# Fitting a minibinder to a Microbulbifer MXAN-0049 domain protein

The site on this target, an immunity MXAN-0049 domain-containing protein from Microbulbifer, is chemically mixed and built largely from loops. One loop presents a phenylalanine among small polar residues and glycines, while other parts of the surface offer asparagine, valine, tyrosine and charged side chains. A helical binder of 70 residues has to cover the hydrophobic groups without leaving the polar ones short of partners. All structures and outcomes here are computed rather than measured, and each change in binding reflects how a structure prediction model judges that variant's interface.

Target sequence: MKAYIIQPKYDEYKSYLVKNEELSREHYSSTRCKGQALDWPEPLEIIADEEDSGIPEADIGLLSVGSLVFTEGVYIELRNEALKYGQLLPLKYGKRTLWLWNVTNVCNALNIEKSELNSFGGVTKPVLNASTVNENMVFKLREDNYTGIYCNDTFRNLVEHNKFSGIEFEELDVDHG

Starting binder: MTKEEAIEELLDLVDEYGSDPDADPEEFQDKLHEILSKVISENRADRFAYRLNKAKDLSEFKRELDEELR

A model of the two together, with the target as the first chain:
Amino acid sequence: MKAYIIQPKYDEYKSYLVKNEELSREHYSSTRCKGQALDWPEPLEIIADEEDSGIPEADIGLLSVGSLVFTEGVYIELRNEALKYGQLLPLKYGKRTLWLWNVTNVCNALNIEKSELNSFGGVTKPVLNASTVNENMVFKLREDNYTGIYCNDTFRNLVEHNKFSGIEFEELDVDHG
Amino acid sequence: MTKEEAIEELLDLVDEYGSDPDADPEEFQDKLHEILSKVISENRADRFAYRLNKAKDLSEFKRELDEELR
Repeated sequence: MKAYIIQPKYDEYKSYLVKNEELSREHYSSTRCKGQALDWPEPLEIIADEEDSGIPEADIGLLSVGSLVFTEGVYIELRNEALKYGQLLPLKYGKRTLWLWNVTNVCNALNIEKSELNSFGGVTKPVLNASTVNENMVFKLREDNYTGIYCNDTFRNLVEHNKFSGIEFEELDVDHG
Repeated sequence: MTKEEAIEELLDLVDEYGSDPDADPEEFQDKLHEILSKVISENRADRFAYRLNKAKDLSEFKRELDEELR
């Protein structure tokens, strides 16, 4: 079973912003997905980033590091699997509903001895333990401050079978013991 | 806050966290984002804090700051 980090295709597809910029800073810690369930009493209103004018909308987009935004088609196809590993939180984009995927499946998957970290604790080259990768379709790590969304071949195949645009999969080293 | 003042605060922060073995990596990235959001848009601050946290060393950290903020 191969392991991947999910990489949004920055600059190829639109990213989103919280519509009210004053609330954007207030909502950063409450909308930045840190591996814990979020309180979401009502849909959060979003807009397209104006710097992305003329860039197409992806099937799977970005609101903040550590989360993904599903369009309706992605939501319909992936909701049952996505809900096993976190929350799908409603976003309001004009008249449309989009969905923030907050992955809450935090796993002890990082092989610290074989991984590379910088002097201030950032994970620069993750190496993952095979047993955790084999058992978890999608997960997060505490060690990278919940910023990466990691997956195995099962999730990659779901996305690629459906030809959903907006993300790519960077293969990671796996330690088999 | 000016971009120059933000650069100085960010460099002080990385020096603090690089010298403290008990520093919390979660706290570091959140503080990077907090400082950056005062001088660039929220979306840029989010992505840039992520990039800075993954810099291989202090030299790359400084280069990334200069490229983004100057």

At the start, the binder's Val14, Phe28 and Phe61 gather around the target's Phe120, and the backbones of binder Asn53 and Ala55 hydrogen-bond to Asn118 in the same target loop. The binder's second helix reaches the target's Lys34 and Asn145, and its third runs past Tyr10, Tyr28, Val65 and Thr147. Every mutation is in the binder, and each variant is built on and compared with the current lead, initially this starting design.

## L58I

Leu58, in the binder's fourth helix, makes no consistent contact with the target. Changing it to isoleucine is predicted to be advantageous, and the variant becomes the current lead.

Ile58 joins the side chains around the target's Phe120, and binder Pro25 comes to rest against the target's Gly121. Isoleucine is the same size as leucine but branches closer to the backbone, which probably places its hydrophobic bulk where the ring can reach it.

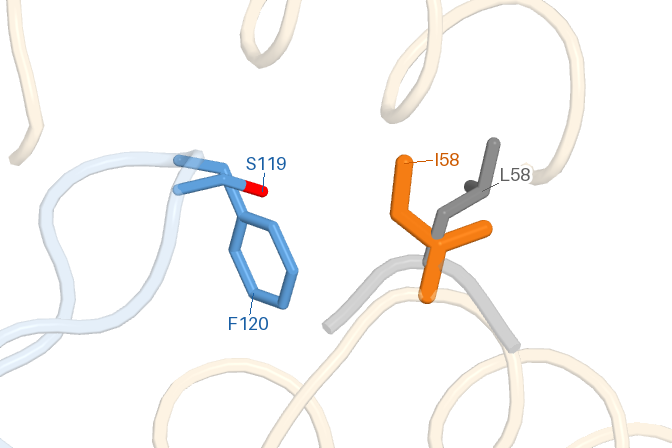
L58I beside the target's Ser119 and Phe120, with the old side chain in gray, the new one in orange and target residues in blue. Only one of the repeated predictions is pictured each time, with dashes for its possible hydrogen bonds; the text follows the consensus of the predictions, so the two can differ.

## P25G + D46I + K54H

Binder Pro25 lies against the target's Gly121. Asp46, in the third helix, contacts the target's Tyr28 and Val65 and hydrogen-bonds to the Val65 backbone, while Lys54 bonds to the backbone of target Val123. This variant underperforms badly in silico and is dropped.

Gly25 only grazes the target loop, and His54 keeps the bond to Val123. Ile46 meets the target's Arg32 and Val65 but cannot hydrogen-bond through its side chain. New contacts from binder Gln29 and Asp30 do not compensate. Losing either the proline's fit or the aspartate's polarity could be responsible.

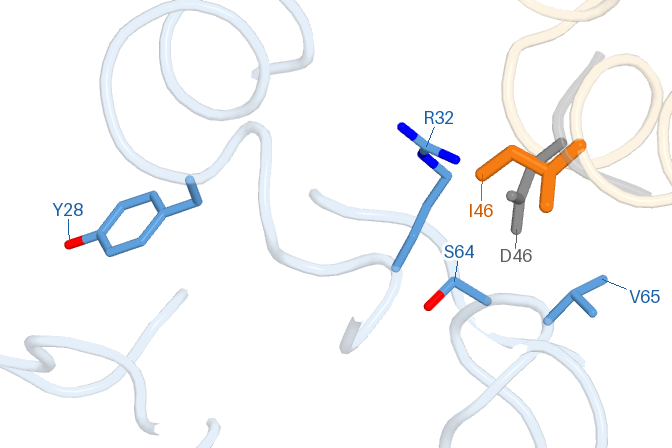
D46I with the target's Tyr28, Arg32, Ser64 and Val65.

## V14I + R47V + L52F

In the binder, Val14 touches the target's Phe120, Leu52 brushes the same ring, and Arg47 lies along target Tyr10 and Leu62. The combination is expected to hurt severely, so the lead is unchanged.

The model can no longer place the binder reliably, leaving no new contacts to interpret. Larger residues may crowd the space around Phe120, and valine lacks arginine's reach, but neither effect is isolated.

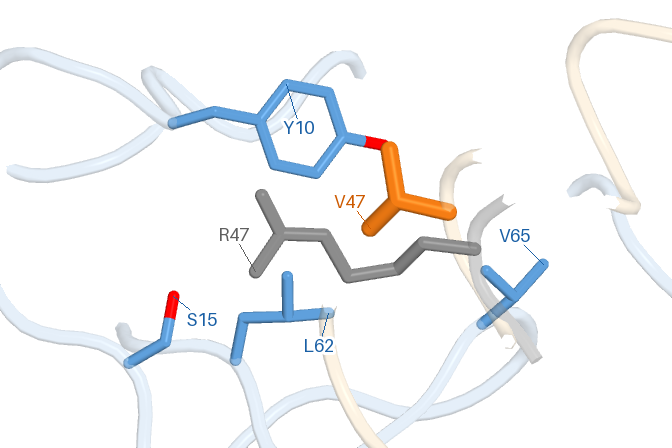
R47V near the target's Tyr10, Ser15, Leu62 and Val65.

## E42D + R44Q + D57W

Binder Glu42 rests against the target's Tyr28, Arg44 has no regular partner on the target, and Asp57, in a binder loop, just reaches Phe120. Together the mutations are predicted to be highly damaging, and none is kept.

Again no trustworthy binding arrangement emerges. Shortening the acid at 42, removing a positive charge and putting a bulky indole near Phe120 are all possible causes.

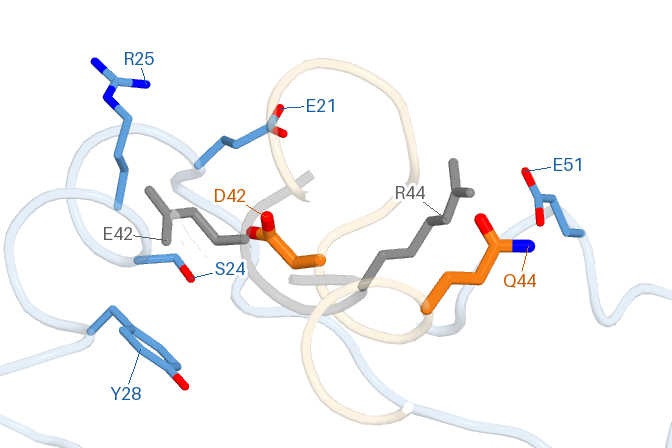
E42D and R44Q with the target's Glu21, Ser24, Arg25, Tyr28 and Glu51.

## E42Y + K54G

This pair replaces binder Glu42, next to the target's Tyr28, and Lys54, which bonds to the target's Val123 backbone. It falls far short of the current lead in silico and is discarded.

Tyr42 contacts the target's Glu21 instead, and Gly54 merely skims Asn118 and Thr124, with the Val123 bond gone. Binder Asp46 gains a salt bridge to target Arg32, to no net benefit. Glycine may loosen the third helix, and tyrosine removes a negative charge near the target's arginines.

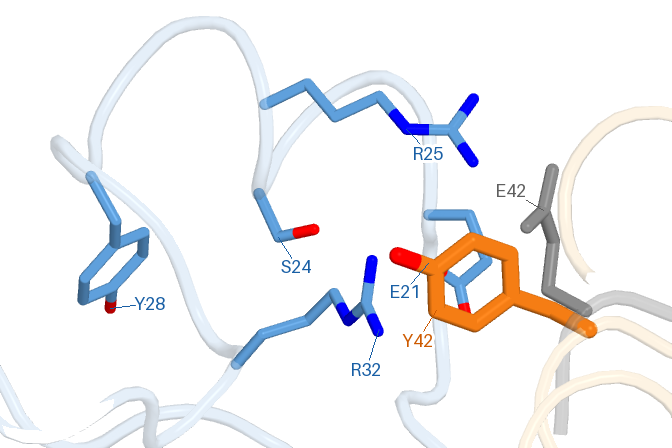
E42Y among the target's Glu21, Ser24, Arg25, Tyr28 and Arg32.

## Y17F + G18L + N53G

Tyr17 and Gly18, in the binder's first helix, sit at the fringe of the target's Ser119 and Phe120. Binder Asn53 bonds to target Asn118 through its backbone. The variant is expected to hurt binding greatly and is not carried forward.

Phe17 and Leu18 both settle against Phe120, Leu18 also meets Ser119, and Gly53 retains the backbone bond. The richer contacts do not explain the loss. Crowding of the loop or a helix weakened by glycine might.

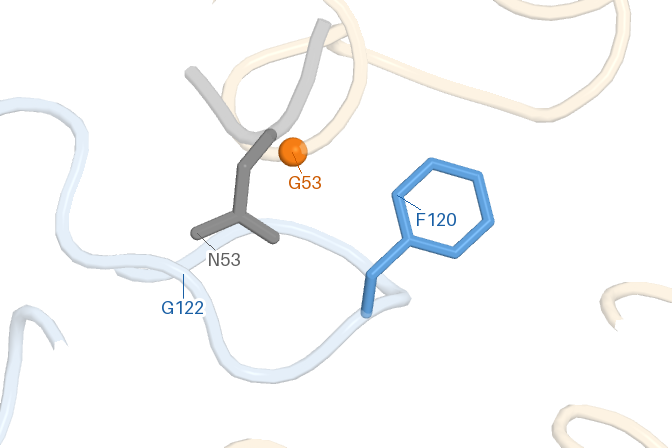
N53G near the target's Phe120 and Gly122.

## H33F

His33, in the binder's second helix, lies against the target's Tyr28. Phenylalanine here underperforms in silico, and the lead keeps its histidine.

Phe33 loses the Tyr28 contact and has only a glancing encounter with target Arg25. In this setting, the nonpolar ring seems to give up one partner without securing another.

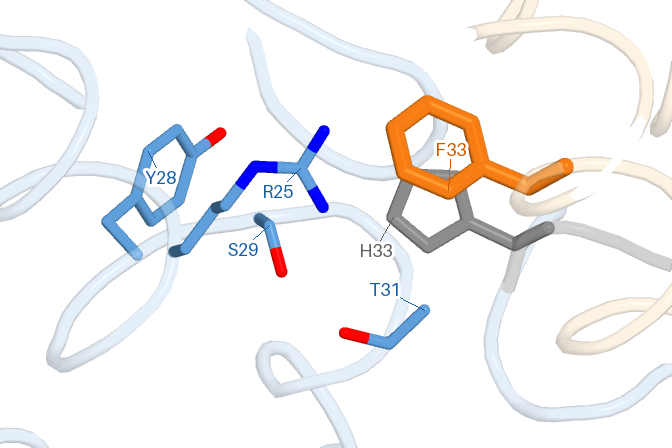
H33F with the target's Arg25, Tyr28, Ser29 and Thr31.

## L52V

Leu52, in the binder's third helix, is only marginally in touch with the target's Phe120. Valine is predicted to be very damaging, and the mutation is set aside.

Val52 contacts Phe120 and bonds through its backbone to target Asn118. Binder Pro25 and Asn53 also gain contacts, while Lys54 loses its bond to target Val123. These shifts suggest that leucine helps position the helix, a job that a shorter side chain with lower helix propensity may do poorly.

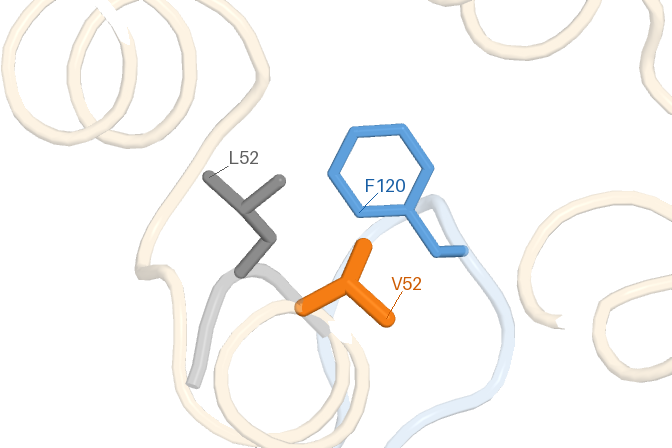
L52V beside the target's Phe120.

## L52A

The same binder leucine, at the edge of the target's Phe120, now becomes alanine. This too is expected to hurt substantially, and Leu52 stays.

Ala52 makes a backbone hydrogen bond to target Asn118 but no contact with the ring. Since alanine suits helices well, helix propensity cannot account for both results. The more likely common cause is lost side-chain volume within the binder.

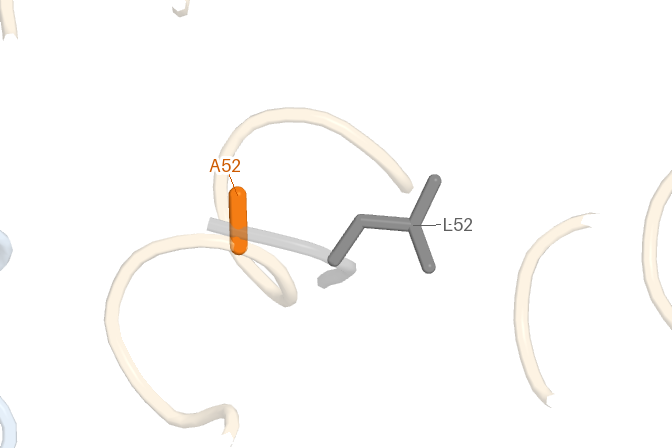
L52A, with no target residue close enough to be drawn.

## N53Y

Binder Asn53 engages the target through its backbone bond to Asn118. With tyrosine in its place, the variant underperforms by a wide margin in silico and is dropped.

The bond survives, and Tyr53 adds a contact with the target's Gly122. The contacts offer no clear cause, though a large, rigid ring may fit awkwardly against this loop.

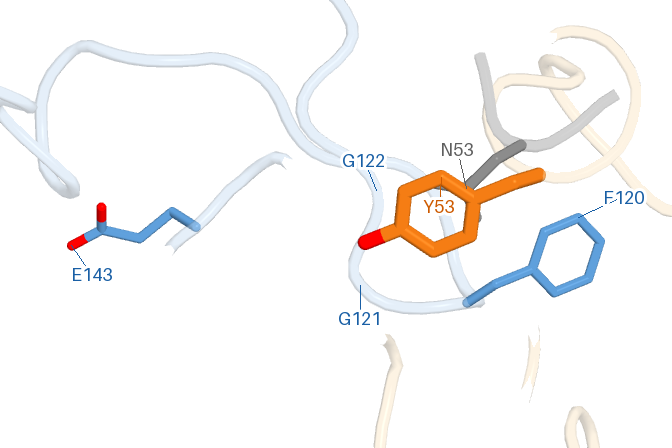
N53Y with the target's Phe120, Gly121, Gly122 and Glu143.

## Y17D + F28I + K56S

Binder Phe28 presses against the target's Phe120, while Tyr17 lightly touches Ser119 and Phe120, and Lys56 brushes target Asn118. The prediction for this set is severe damage, and the lead stands.

None of the replacements holds a contact with the target, and binder Ile58 also loses Phe120. Removing two aromatic rings and introducing a charge nearby probably dismantles the hydrophobic pocket, although the blame cannot be divided among the mutations.

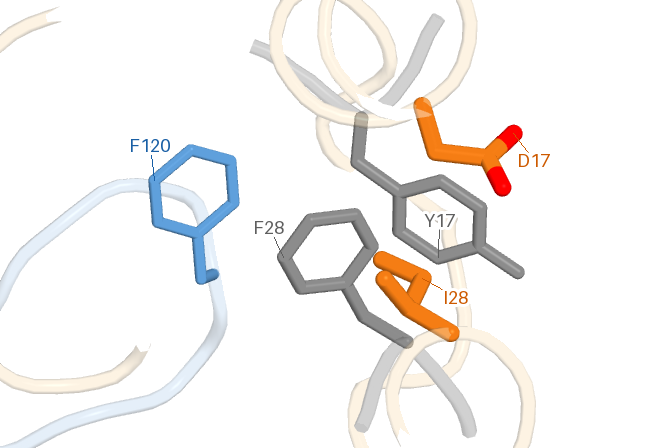
F28I and Y17D near the target's Phe120.

## H33F + N53M

Binder His33 contacts the target's Tyr28, and Asn53 makes its backbone bond to target Asn118. The pair outperforms the current lead in silico and replaces it.

Phe33 now lies against target Arg32, and Met53 preserves the backbone bond. Binder Gln29 gains a contact with target Asn145 and a hydrogen bond to Thr147. Against that, binder Asp46 and Lys54 lose their bonds to the target backbone, and Glu42 approaches the like-charged target Glu21.

Because H33F alone is predicted to hurt, N53M makes the difference, either by itself or in concert with Phe33. Methionine favors helices and is flexible, so it may adapt to the loop in a way that tyrosine cannot.

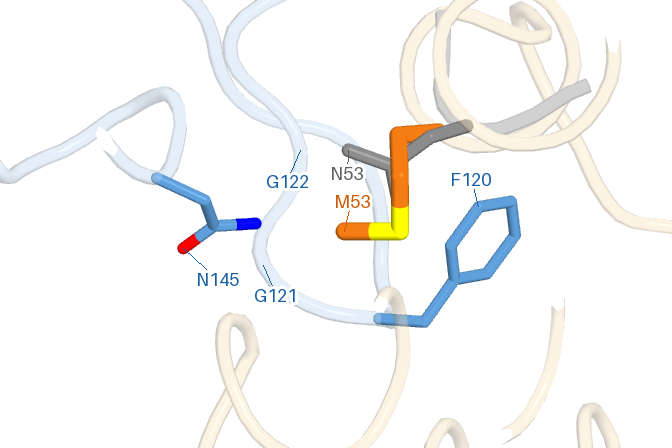
N53M with the target's Phe120, Gly121, Gly122 and Asn145.

## L10A + D12E + E26G

Leu10 and Asp12, in the binder's first helix, have no lasting target contacts. Binder Glu26 forms a salt bridge with target Lys34, rests against Asn145 and bonds to it through the backbone. This combination is expected to help, and it becomes the current lead.

Ala10 and Glu12 remain off the interface. Gly26 gives up the salt bridge but keeps the backbone bond, and binder Asp30 gains a hydrogen bond to Asn145. Binder Pro25 loses a backbone bond to that asparagine, and Glu42 leaves target Glu21. Better seating of the second helix and less charge repulsion are plausible reasons, but no single mutation can be credited.

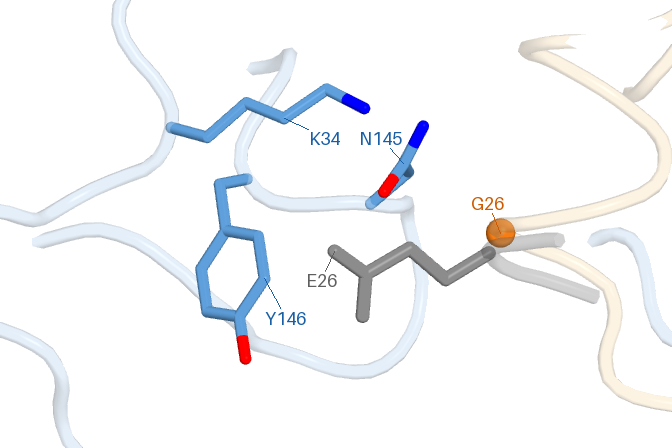
E26G near the target's Lys34, Asn145 and Tyr146.

## F33R + L52F

In the current lead, binder Phe33 no longer has a persistent target contact, and Leu52 still just skims the target's Phe120. Mutating both is predicted to be strongly damaging, so neither change is adopted.

Arg33 reaches target Tyr28 and Phe52 meets Phe120, but binder Phe61 loses its place on that ring. The larger residue at 52 may displace its neighbor, and Arg33 also brings positive charge near the target's Arg32.

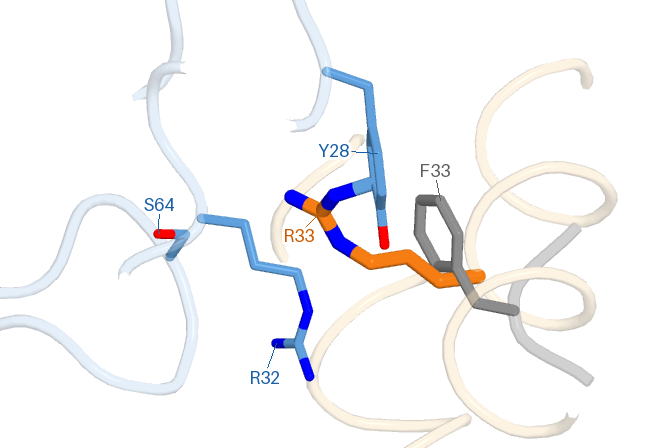
F33R with the target's Tyr28, Arg32 and Ser64.

## V14A + A55V + F61Y

Binder Val14 and Phe61 both contact the target's Phe120, and the Ala55 backbone bonds to target Asn118. The variant underperforms in silico and is not kept.

Val55 and Tyr61 maintain those interactions, and binder Met53 now touches Phe120, but Ala14 falls out of contact. A gap at position 14 is a reasonable explanation, though the added hydroxyl or the bulkier loop residue could contribute.

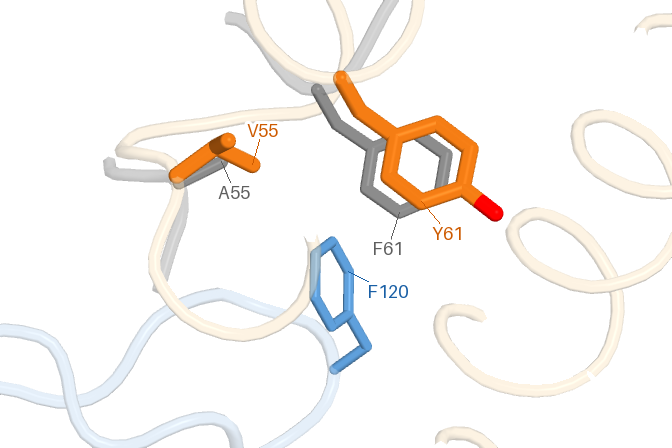
A55V and F61Y beside the target's Phe120.

## The resulting design

The best design overall carries L10A + D12E + E26G + H33F + N53M + L58I. It far outperforms the starting binder in silico, and its interface is predicted with confidence.

Final binder: MTKEEAIEEALELVDEYGSDPDADPGEFQDKLFEILSKVISENRADRFAYRLMKAKDISEFKRELDEELR

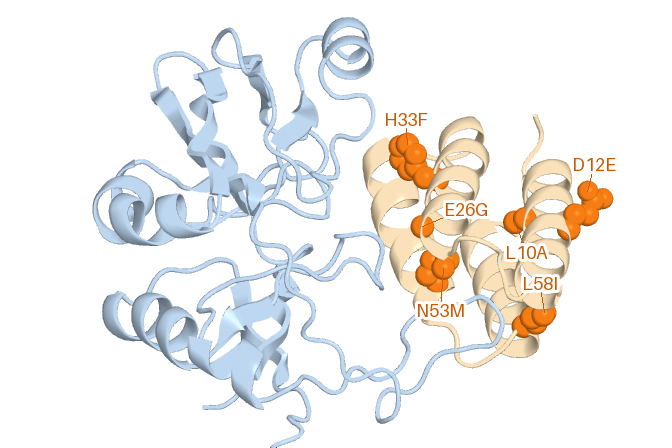
The whole final complex, with the target in pale blue, the binder in pale orange and the side chains that differ from the start as orange spheres.

## What this target asks of a binder

The predictions favor a closely fitted hydrophobic pocket for the target's Phe120, with aliphatic side chains at binder positions 14 and 58 and aromatic rings at 28 and 61. Leucine is preferred at 52 despite its slight contact: smaller residues fare much worse, as do both variants containing phenylalanine there. Binder Pro25 covers target Gly121, and the backbones at 53 and 55 hold target Asn118. Methionine suits 53, at least alongside Phe33.

The rest of the modelled interface is more polar. Binder Gly26, Gln29 and Asp30 surround target Asn145, with Gln29 also bonding to Thr147. Acidic side chains meet the target's basic ones: binder Asp30 pairs with Arg32 and Lys34, Glu42 with Arg25, and Asp46 with Arg32 while also bonding to the Val65 backbone. Binder Arg47 supplies a long side chain across target Tyr10 and Val65, and Tyr50 a ring against Thr147. Most of these positions are either untested or changed only in combination, so their individual importance is less certain.

The predictions discourage stripping or overfilling the Phe120 pocket, placing tyrosine at 53, and combinations that replace the acids at 42 or 46 or put glycine in the third helix. Extra contacts alone are a poor guide here, since several variants gain them and are still expected to bind much less well.